# Designing a minibinder for a 23S rRNA-intervening sequence protein

The target is a 23S rRNA-intervening sequence protein from Bacteroidota. Its site is a mostly helical surface mixing nonpolar and charged side chains, with flanking loops.

Target sequence: MQRNEQTKDLPIYKKGEEIYELVSKIVDLIPENNTDLQMVKKEILTDSLLLMVKVAGAEAGALYDVKMECATIIRKAAHNLIVQYHNLEMFNFEEVEYYKMVRDLVEEYRLLFIDWVASFDQSNYMIDRWGLFNPPGVNPDDAGPDDDIPFNPDDFNFED

Starting binder, 66 residues: EDLSETELAIKILKLFPDFFDSNDGSFDNVEDIFEAIFEELLESGVDEEELEEGLDQFVELFFYGR

Modelled complex:
Amino acid sequence: MQRNEQTKDLPIYKKGEEIYELVSKIVDLIPENNTDLQMVKKEILTDSLLLMVKVAGAEAGALYDVKMECATIIRKAAHNLIVQYHNLEMFNFEEVEYYKMVRDLVEEYRLLFIDWVASFDQSNYMIDRWGLFNPPGVNPDDAGPDDDIPFNPDDFNFED
Amino acid sequence: EDLSETELAIKILKLFPDFFDSNDGSFDNVEDIFEAIFEELLESGVDEEELEEGLDQFVELFFYGR
């Protein structure tokens, strides 16, 4: 069962930890009196947190659409991390070359992300009526499980 | 900034999977799990005001993502 495998043992989660630890060490070099760089630091730390928090949220939520939504948020956060090199350079962060290592780790994370998304249980779903996060073969207009339950599942004996 | 809002959020995150599994967690009871983590960290000596800020960030990221 997916819920019996611990999130902390997932390769993608461990890679997220590596990224956060590296990012933290790099942004600790930002001078405290540089307001522009301190704002970039906050954004970088927040996005690196998302690479772990949303994995934990996806595994806790377990439903396919919940996991896919978490995956889209992770993808945006990872993209944001990659492009922050430009802001660090624009605001003259003297140690910006260390941040290239973050890009390398994010690429490794991306490969693990592909495997992680492929592992989502496509049978554990609710129909996404907006059509974004359905497993293959499920349409937003399909009959749902609750369409076939005439009354409360408690023991009723009604006759027409 | 050694124990910043973000650093406290990471402490909460590191406890979350174990607490969630131990409490038979779901999105319906996840707030009880946050409360249990809060009390654990408070007992370990984390300042209450800092912990509230860290929990607020973690909860925001967990539910909204930014």
């Amino acid at each position: 069962m997916q819920r019996n495998e611990q999130t902390k043992d997932l390769p993608i989660y461990k890679k997220g930890e590596e990224i956060y630890e590296l990012v933290s060490k790099i942004v600790d070099l930002i001078p405290e009196n540089n307001t522009d760089l301190q704002m970039v630091k906050k954004e970088i730390l927040t996005d690196s947190l998302l690479l772990m928090v949303k994995v934990a949220g996806a595994e806790a939520g377990a439903l396919y659409d919940v996991k896919m939504e978490c995956a889209t948020i992770i993808r945006k956060a990872a993209h944001n991390l990659i492009v922050q090199y430009h802001n660090l350079e624009m605001f003259n962060f003297e140690e910006v070359e260390y941040y290239k290592m973050v890009r390398d780790l994010v690429e490794e994370y991306r490969l693990l992300f592909i495997d992680w998304v492929a592992s989502f249980d496509q049978s554990n779903y609710m129909i996404d009526r907006w059509g974004l996060f359905n497993p293959p073969g499920v349409n937003p207009d399909d009959a749902g499980p609750d369409d076939d339950i005439p009354f409360n599942p408690d023991d009723f004996n009604f006759e027409d | 900034e050694d124990l910043s809002e973000t650093e406290l959020a990471i402490k909460i995150l590191k406890l979350f999977p174990d607490f969630f599994d131990s409490n038979d967690g779901s999105f319906d009871n996840v707030e009880d799990i946050f409360e249990a983590i809060f009390e654990e960290l408070l007992e370990s000596g984390v300042d209450e005001e800092e912990l509230e800020e860290g929990l607020d960030q973690f909860v925001e990221l967990f539910f909204y993502g930014r």

All structures and outcomes here are a model's predictions, plausible but untested by experiment. Each design makes replacements in the parent sequence, the best binder so far, and is compared with it.

## The first helix and the loops

What does p.Ile10Phe/p.Arg66Lys do? Binder Ile10, in the first helix, packs against target Tyr20, Leu49 and Met52; terminal Arg66 has no lasting contact.

Prediction: Computed binding goes up sharply, and both replacements are kept. Phe10 adds target Glu17 to those contacts, while Lys66 meets target Thr46 and Leu50 and forms a salt bridge with Asp47. Binder Lys14 also pairs with Glu17. The larger ring may fill its patch better, but either replacement could be responsible.

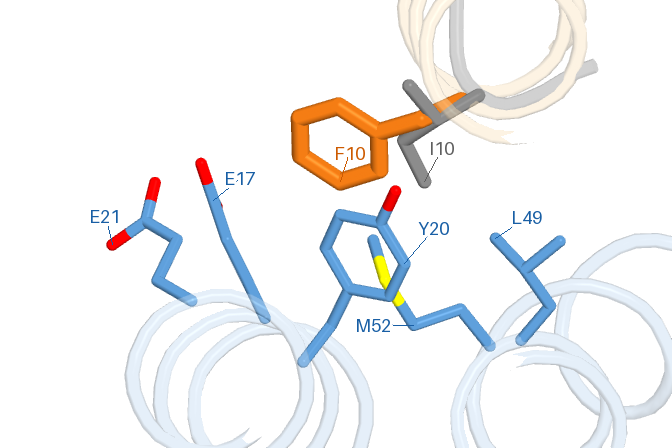
Replacement p.Ile10Phe near target Glu17, Tyr20, Leu49 and Met52, with the old side chain gray, the new one orange and target residues blue. Dashes in these pictures mark polar contacts in a single prediction; the text counts only contacts that most of the models share.

How does p.Thr6Trp/p.Phe27His fare? Binder Thr6, in the first helix, touches target Tyr20, Leu45 and Leu49; loop residue Phe27 touches target Ala60 and Gly61.

Prediction: The design ranks lower. Trp6 reaches target Lys42 and His27 hydrogen-bonds to the Ala60 backbone, but the Gly61 contact and Lys66's packing disappear. The lost packing may outweigh the gains.

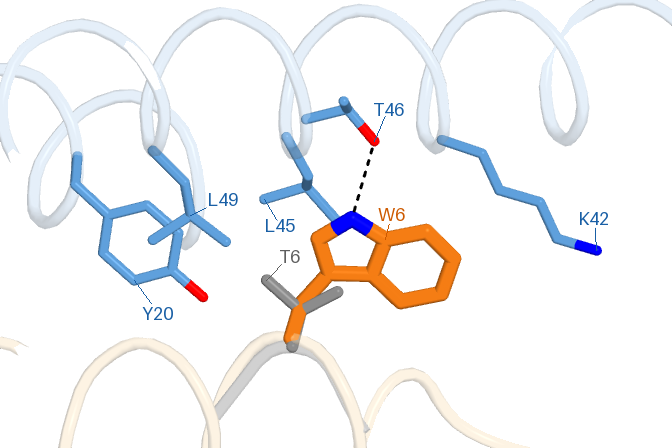
Replacement p.Thr6Trp beside target Tyr20, Lys42, Leu45 and Leu49.

What about p.Gly25Leu, at a binder loop position with no stable target contact?

Prediction: This is strongly deleterious, and the model cannot place the binder reliably. The loop may need a backbone shape that glycine adopts more easily than leucine.

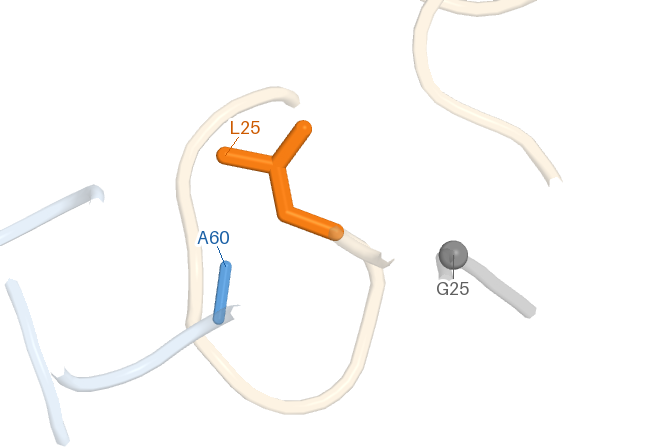
Replacement p.Gly25Leu with target Ala60.

What happens with p.Thr6His alone, where threonine rests on target Tyr20, Leu45 and Leu49?

Prediction: The effect is neutral, so the parent sequence stays. His6 retains the leucine contacts and hydrogen-bonds to target Thr46 and, through backbone, Tyr20, without evident benefit.

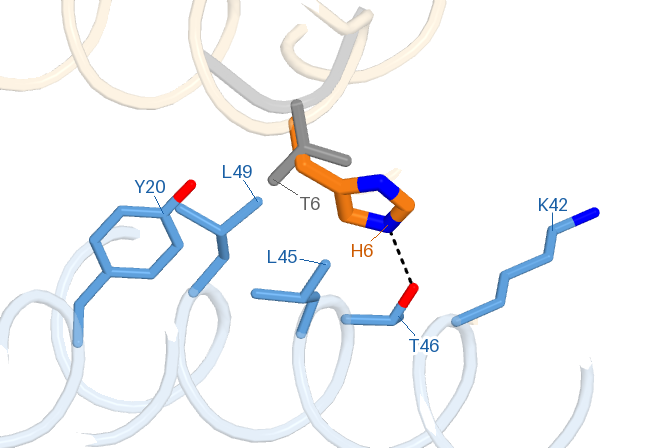
Replacement p.Thr6His among target Tyr20, Leu45, Thr46 and Leu49.

How does p.Asp18Glu affect the first helix, where Asp18 forms a salt bridge with target Lys8?

Prediction: Computed binding goes down. Glu18 holds no consistent contact. Its charge is the same, but the extra carbon probably misplaces the carboxylate.

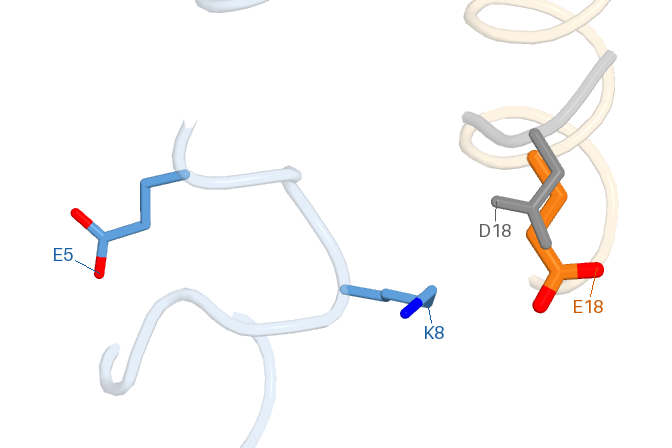
Replacement p.Asp18Glu near target Glu5 and Lys8.

What follows from p.Leu13Met/p.Asp18Tyr? Binder Leu13, midway along that helix, packs against target Met52 and Val53, while Asp18 pairs with target Lys8.

Prediction: A much weaker binder is expected. Met13 keeps its neighbors and adds packing on target Tyr13; Tyr18 touches Lys8 without a salt bridge. Lost charge pairing or methionine's flexibility could contribute.

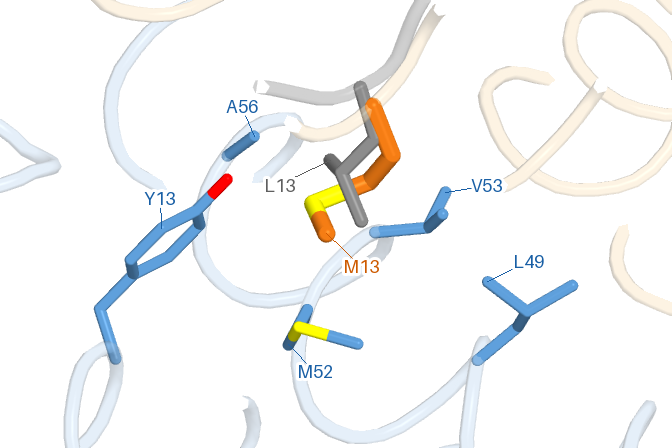
Replacement p.Leu13Met beside target Tyr13, Met52 and Val53.

Where does p.Pro17Val/p.Gly65Val rank? Binder Pro17, in the first helix, touches target Thr7; Gly65, in the tail, only grazes target Leu50, Lys54 and Ile73.

Prediction: It ranks higher and becomes the parent sequence. Val17 packs against target Thr7, Lys8 and Tyr13, Val65 against Leu50, and binder Asp21 engages target Gln6. Added packing from either valine may compensate for Asp18's salt bridge, which is lost.

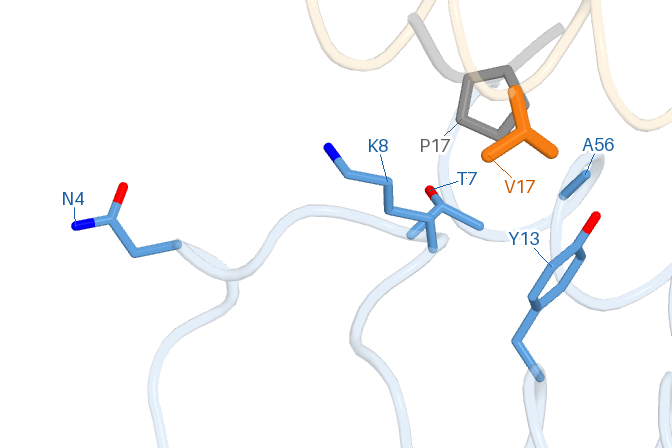
Replacement p.Pro17Val near target Thr7, Lys8 and Tyr13.

## The nonpolar face

What does p.Leu13Gln/p.Phe62Asn do? Binder Leu13 covers target Met52 and Val53; Phe62, in the third helix, covers target Val53 and Gly57.

Prediction: Computed binding goes down steeply, and no trustworthy complex emerges. Polar amides probably suit this nonpolar surface poorly, though their separate effects are unknown.

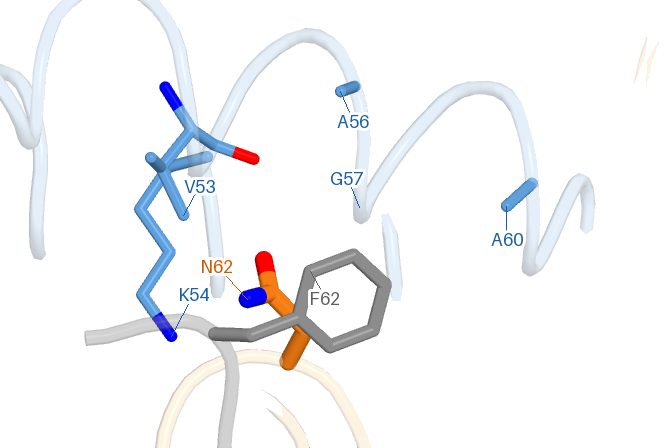
Replacement p.Phe62Asn near target Val53, Lys54 and Gly57.

And p.Phe10Ile/p.Phe34Leu? Binder Phe10 contacts target Glu17, Tyr20, Leu49 and Met52; Phe34, in the second helix, has no persistent target contact.

Prediction: The pair is strongly deleterious. The binder shifts, Ile10 misses Glu17, and binder Asp21 loses a hydrogen bond to target Thr7. Phe10 may matter, but Leu34 could also disturb the binder's own packing.

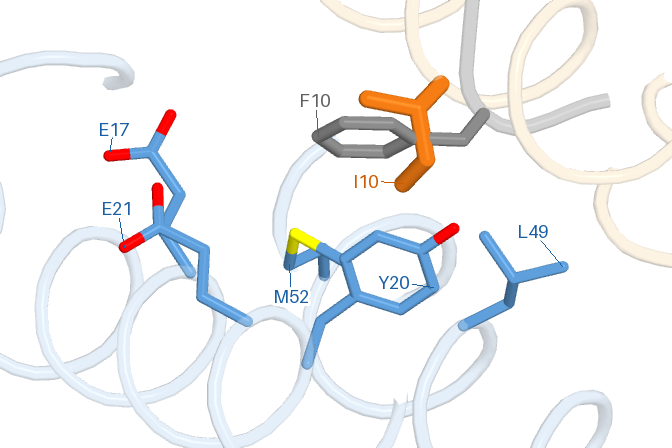
Replacement p.Phe10Ile among target Glu17, Tyr20, Leu49 and Met52.

## The edges of the interface

How does p.Thr6His fare in the parent sequence carrying both valines? Thr6 still touches target Tyr20, Leu45 and Leu49.

Prediction: A stronger binder is expected, and His6 is carried forward. It packs against Leu45 and makes both a backbone hydrogen bond and a second one to Tyr20. That second bond, absent in the earlier histidine design, may explain the difference, despite reduced packing on Leu49.

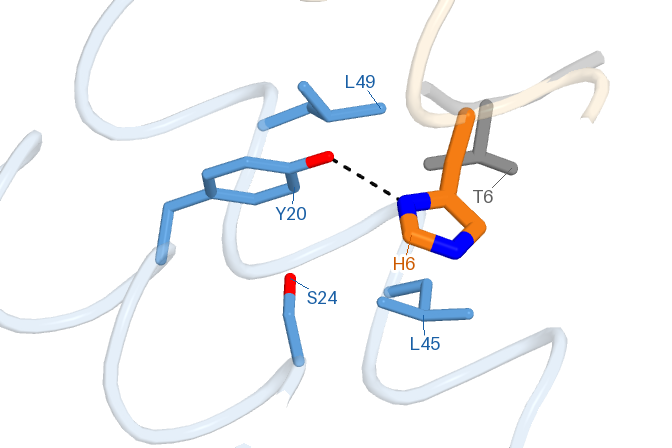
Replacement p.Thr6His beside target Tyr20, Ser24, Leu45 and Leu49.

What about p.Lys66Arg, given that the binder's terminal lysine now has no lasting contact?

Prediction: The change is neutral and is not kept. Arg66 merely brushes target Glu69 and Ile73, suggesting that the choice between these positive residues matters little here.

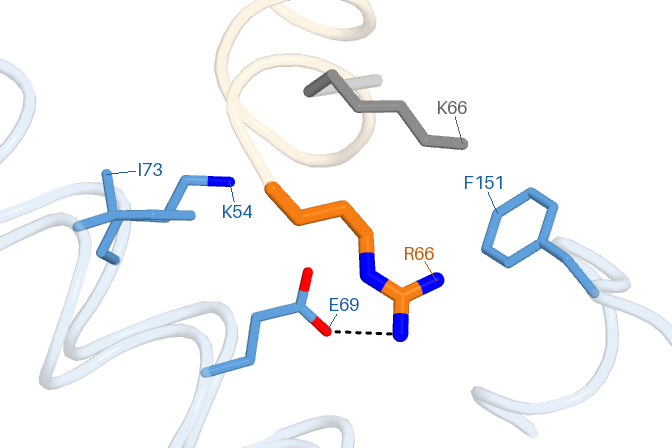
Replacement p.Lys66Arg near target Glu69 and Ile73, with the old binder overlaid on the new pose.

What comes of p.Asp21Gln/p.Lys66Arg? Lys66 lacks a steady partner, while binder Asp21, late in the first helix, hydrogen-bonds to target Gln6, Thr7 and the Thr7 and Lys8 backbone.

Prediction: The design ranks lower. Gln21 touches Gln6 and Lys8 without those bonds, and Arg66 skims target Ile73. Since arginine alone is neutral, Gln21 is the likelier cause.

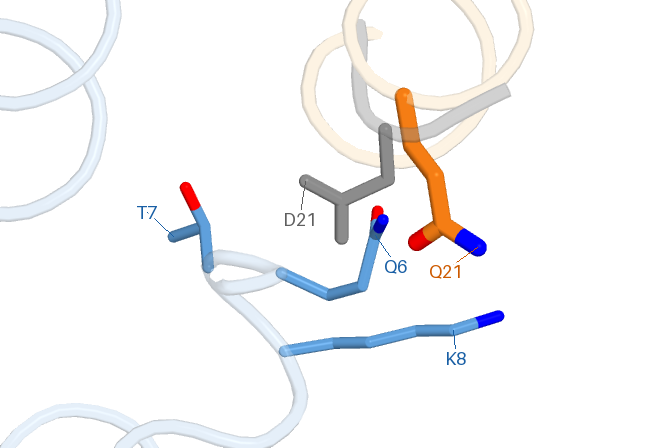
Replacement p.Asp21Gln beside target Gln6, Thr7 and Lys8.

What does p.His6Arg do, where histidine bonds twice to target Tyr20 and packs against Leu45?

Prediction: Computed binding goes down markedly. Arg6 bonds to target Thr46 but keeps only the backbone bond to Tyr20, and binder Phe16 leaves target Ala60. A long, charged side chain may fit poorly, though the contacts do not fully explain so large a drop.

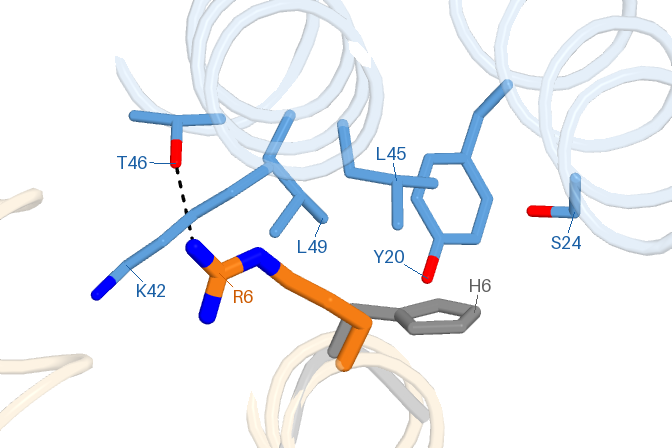
Replacement p.His6Arg among target Tyr20, Lys42, Leu45 and Thr46.

## The third helix

How does p.Phe58Asp/p.Phe63Asp fare? In this binder helix, Phe58 packs against target Val53, while Phe63 scarcely reaches target Lys54.

Prediction: It ranks far lower, with no dependable binding arrangement. Carboxylates are costly to bury, so they may disrupt the interface, the binder's fold or both.

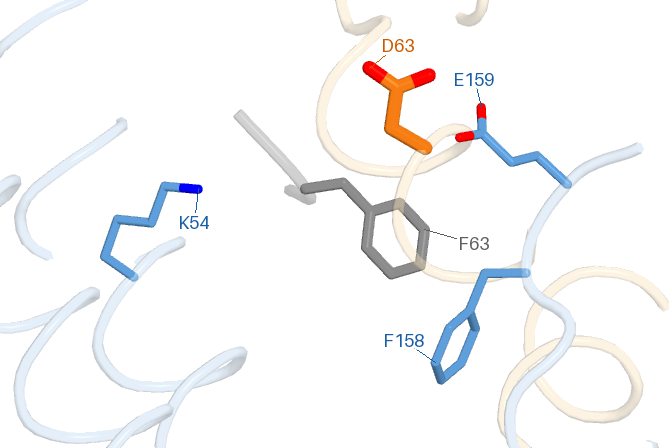
Replacement p.Phe63Asp near target Lys54, Phe158 and Glu159, with the variant overlaid on the parent's pose.

## The ends of the first helix and the adjoining loop

What happens with p.His6Gln, which replaces the ring beside target Tyr20 and Leu45?

Prediction: A weaker binder is expected. Gln6 packs against target Leu45 and Leu49 but, like arginine, retains only the backbone bond to Tyr20. This again suggests that histidine's second bond helps.

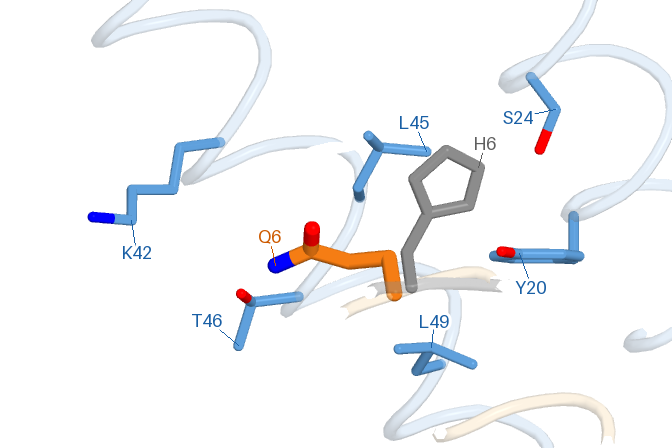
Replacement p.His6Gln beside target Tyr20, Leu45 and Leu49.

What does p.Asp21Gln do alone, where aspartate bonds to target Gln6, Thr7 and Lys8?

Prediction: It is deleterious. Gln21 bonds to Thr7 and the Gln6 backbone but loses the Thr7 and Lys8 backbone bonds. A short carboxylate probably accepts hydrogen bonds from those backbone NH groups better than a longer amide does.

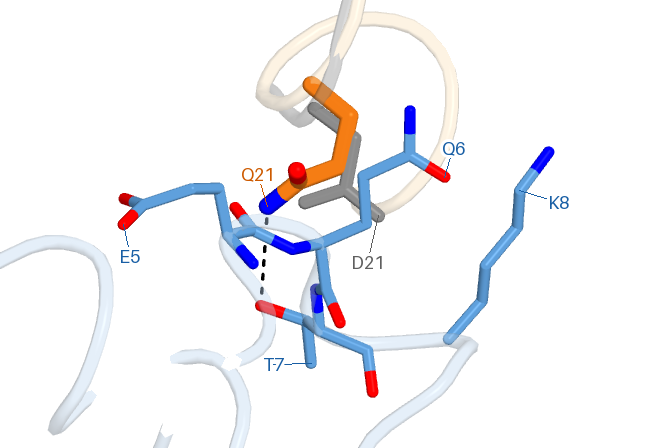
Replacement p.Asp21Gln near target Gln6, Thr7 and Lys8.

And p.Asp24Gly, at a binder loop position without a stable target contact?

Prediction: Computed binding goes down. Gly24 makes no steady contact either, but binder Asp21 loses hydrogen bonds to target Gln6 and Thr7. A more flexible loop may position Asp21 less well.

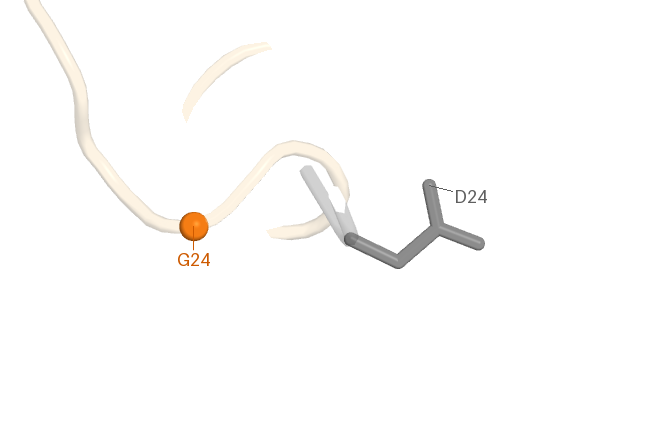
Replacement p.Asp24Gly, with the old binder overlaid on the new pose and no target residue close enough to show.

## What the target favors

The best design carries p.Thr6His/p.Ile10Phe/p.Pro17Val/p.Gly65Val/p.Arg66Lys. It ranks far above the start, and its interface is modelled with confidence.

Final binder: EDLSEHELAFKILKLFVDFFDSNDGSFDNVEDIFEAIFEELLESGVDEEELEEGLDQFVELFFYVK

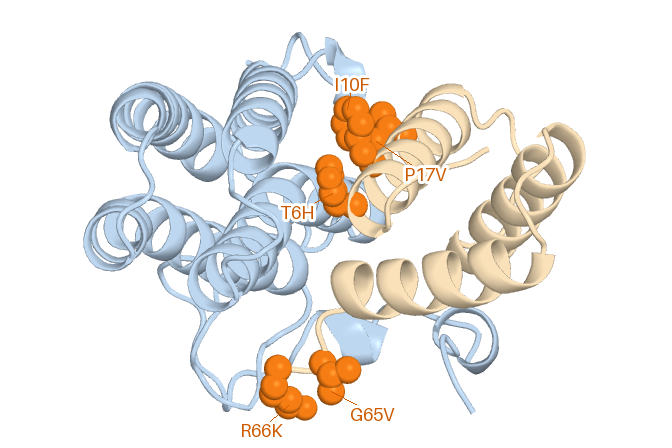
The whole final complex, with the target pale blue, the binder pale orange and side chains that differ from the start as orange spheres.

The predictions favor a nonpolar center: binder Phe10 against target Tyr20 and Met52, with Leu13, Phe58 and Phe62 around target Val53. Binder Val17 adds packing near target Tyr13, while Phe16 and Phe20 cover target Ala60. Support for these individual residues comes only from paired replacements or modelled contacts.

At the edges, single replacements favor binder His6, bonded to target Tyr20, and a short carboxylate at binder position 21, bonded to target Thr7 and nearby backbone. Position 66 accepts lysine or arginine. The predictions argue against polar replacements in the nonpolar center, arginine or glutamine at position 6, and lengthening Asp18 or Asp21. They also favor keeping the binder's Asp24 and Gly25, even though neither holds on to the target.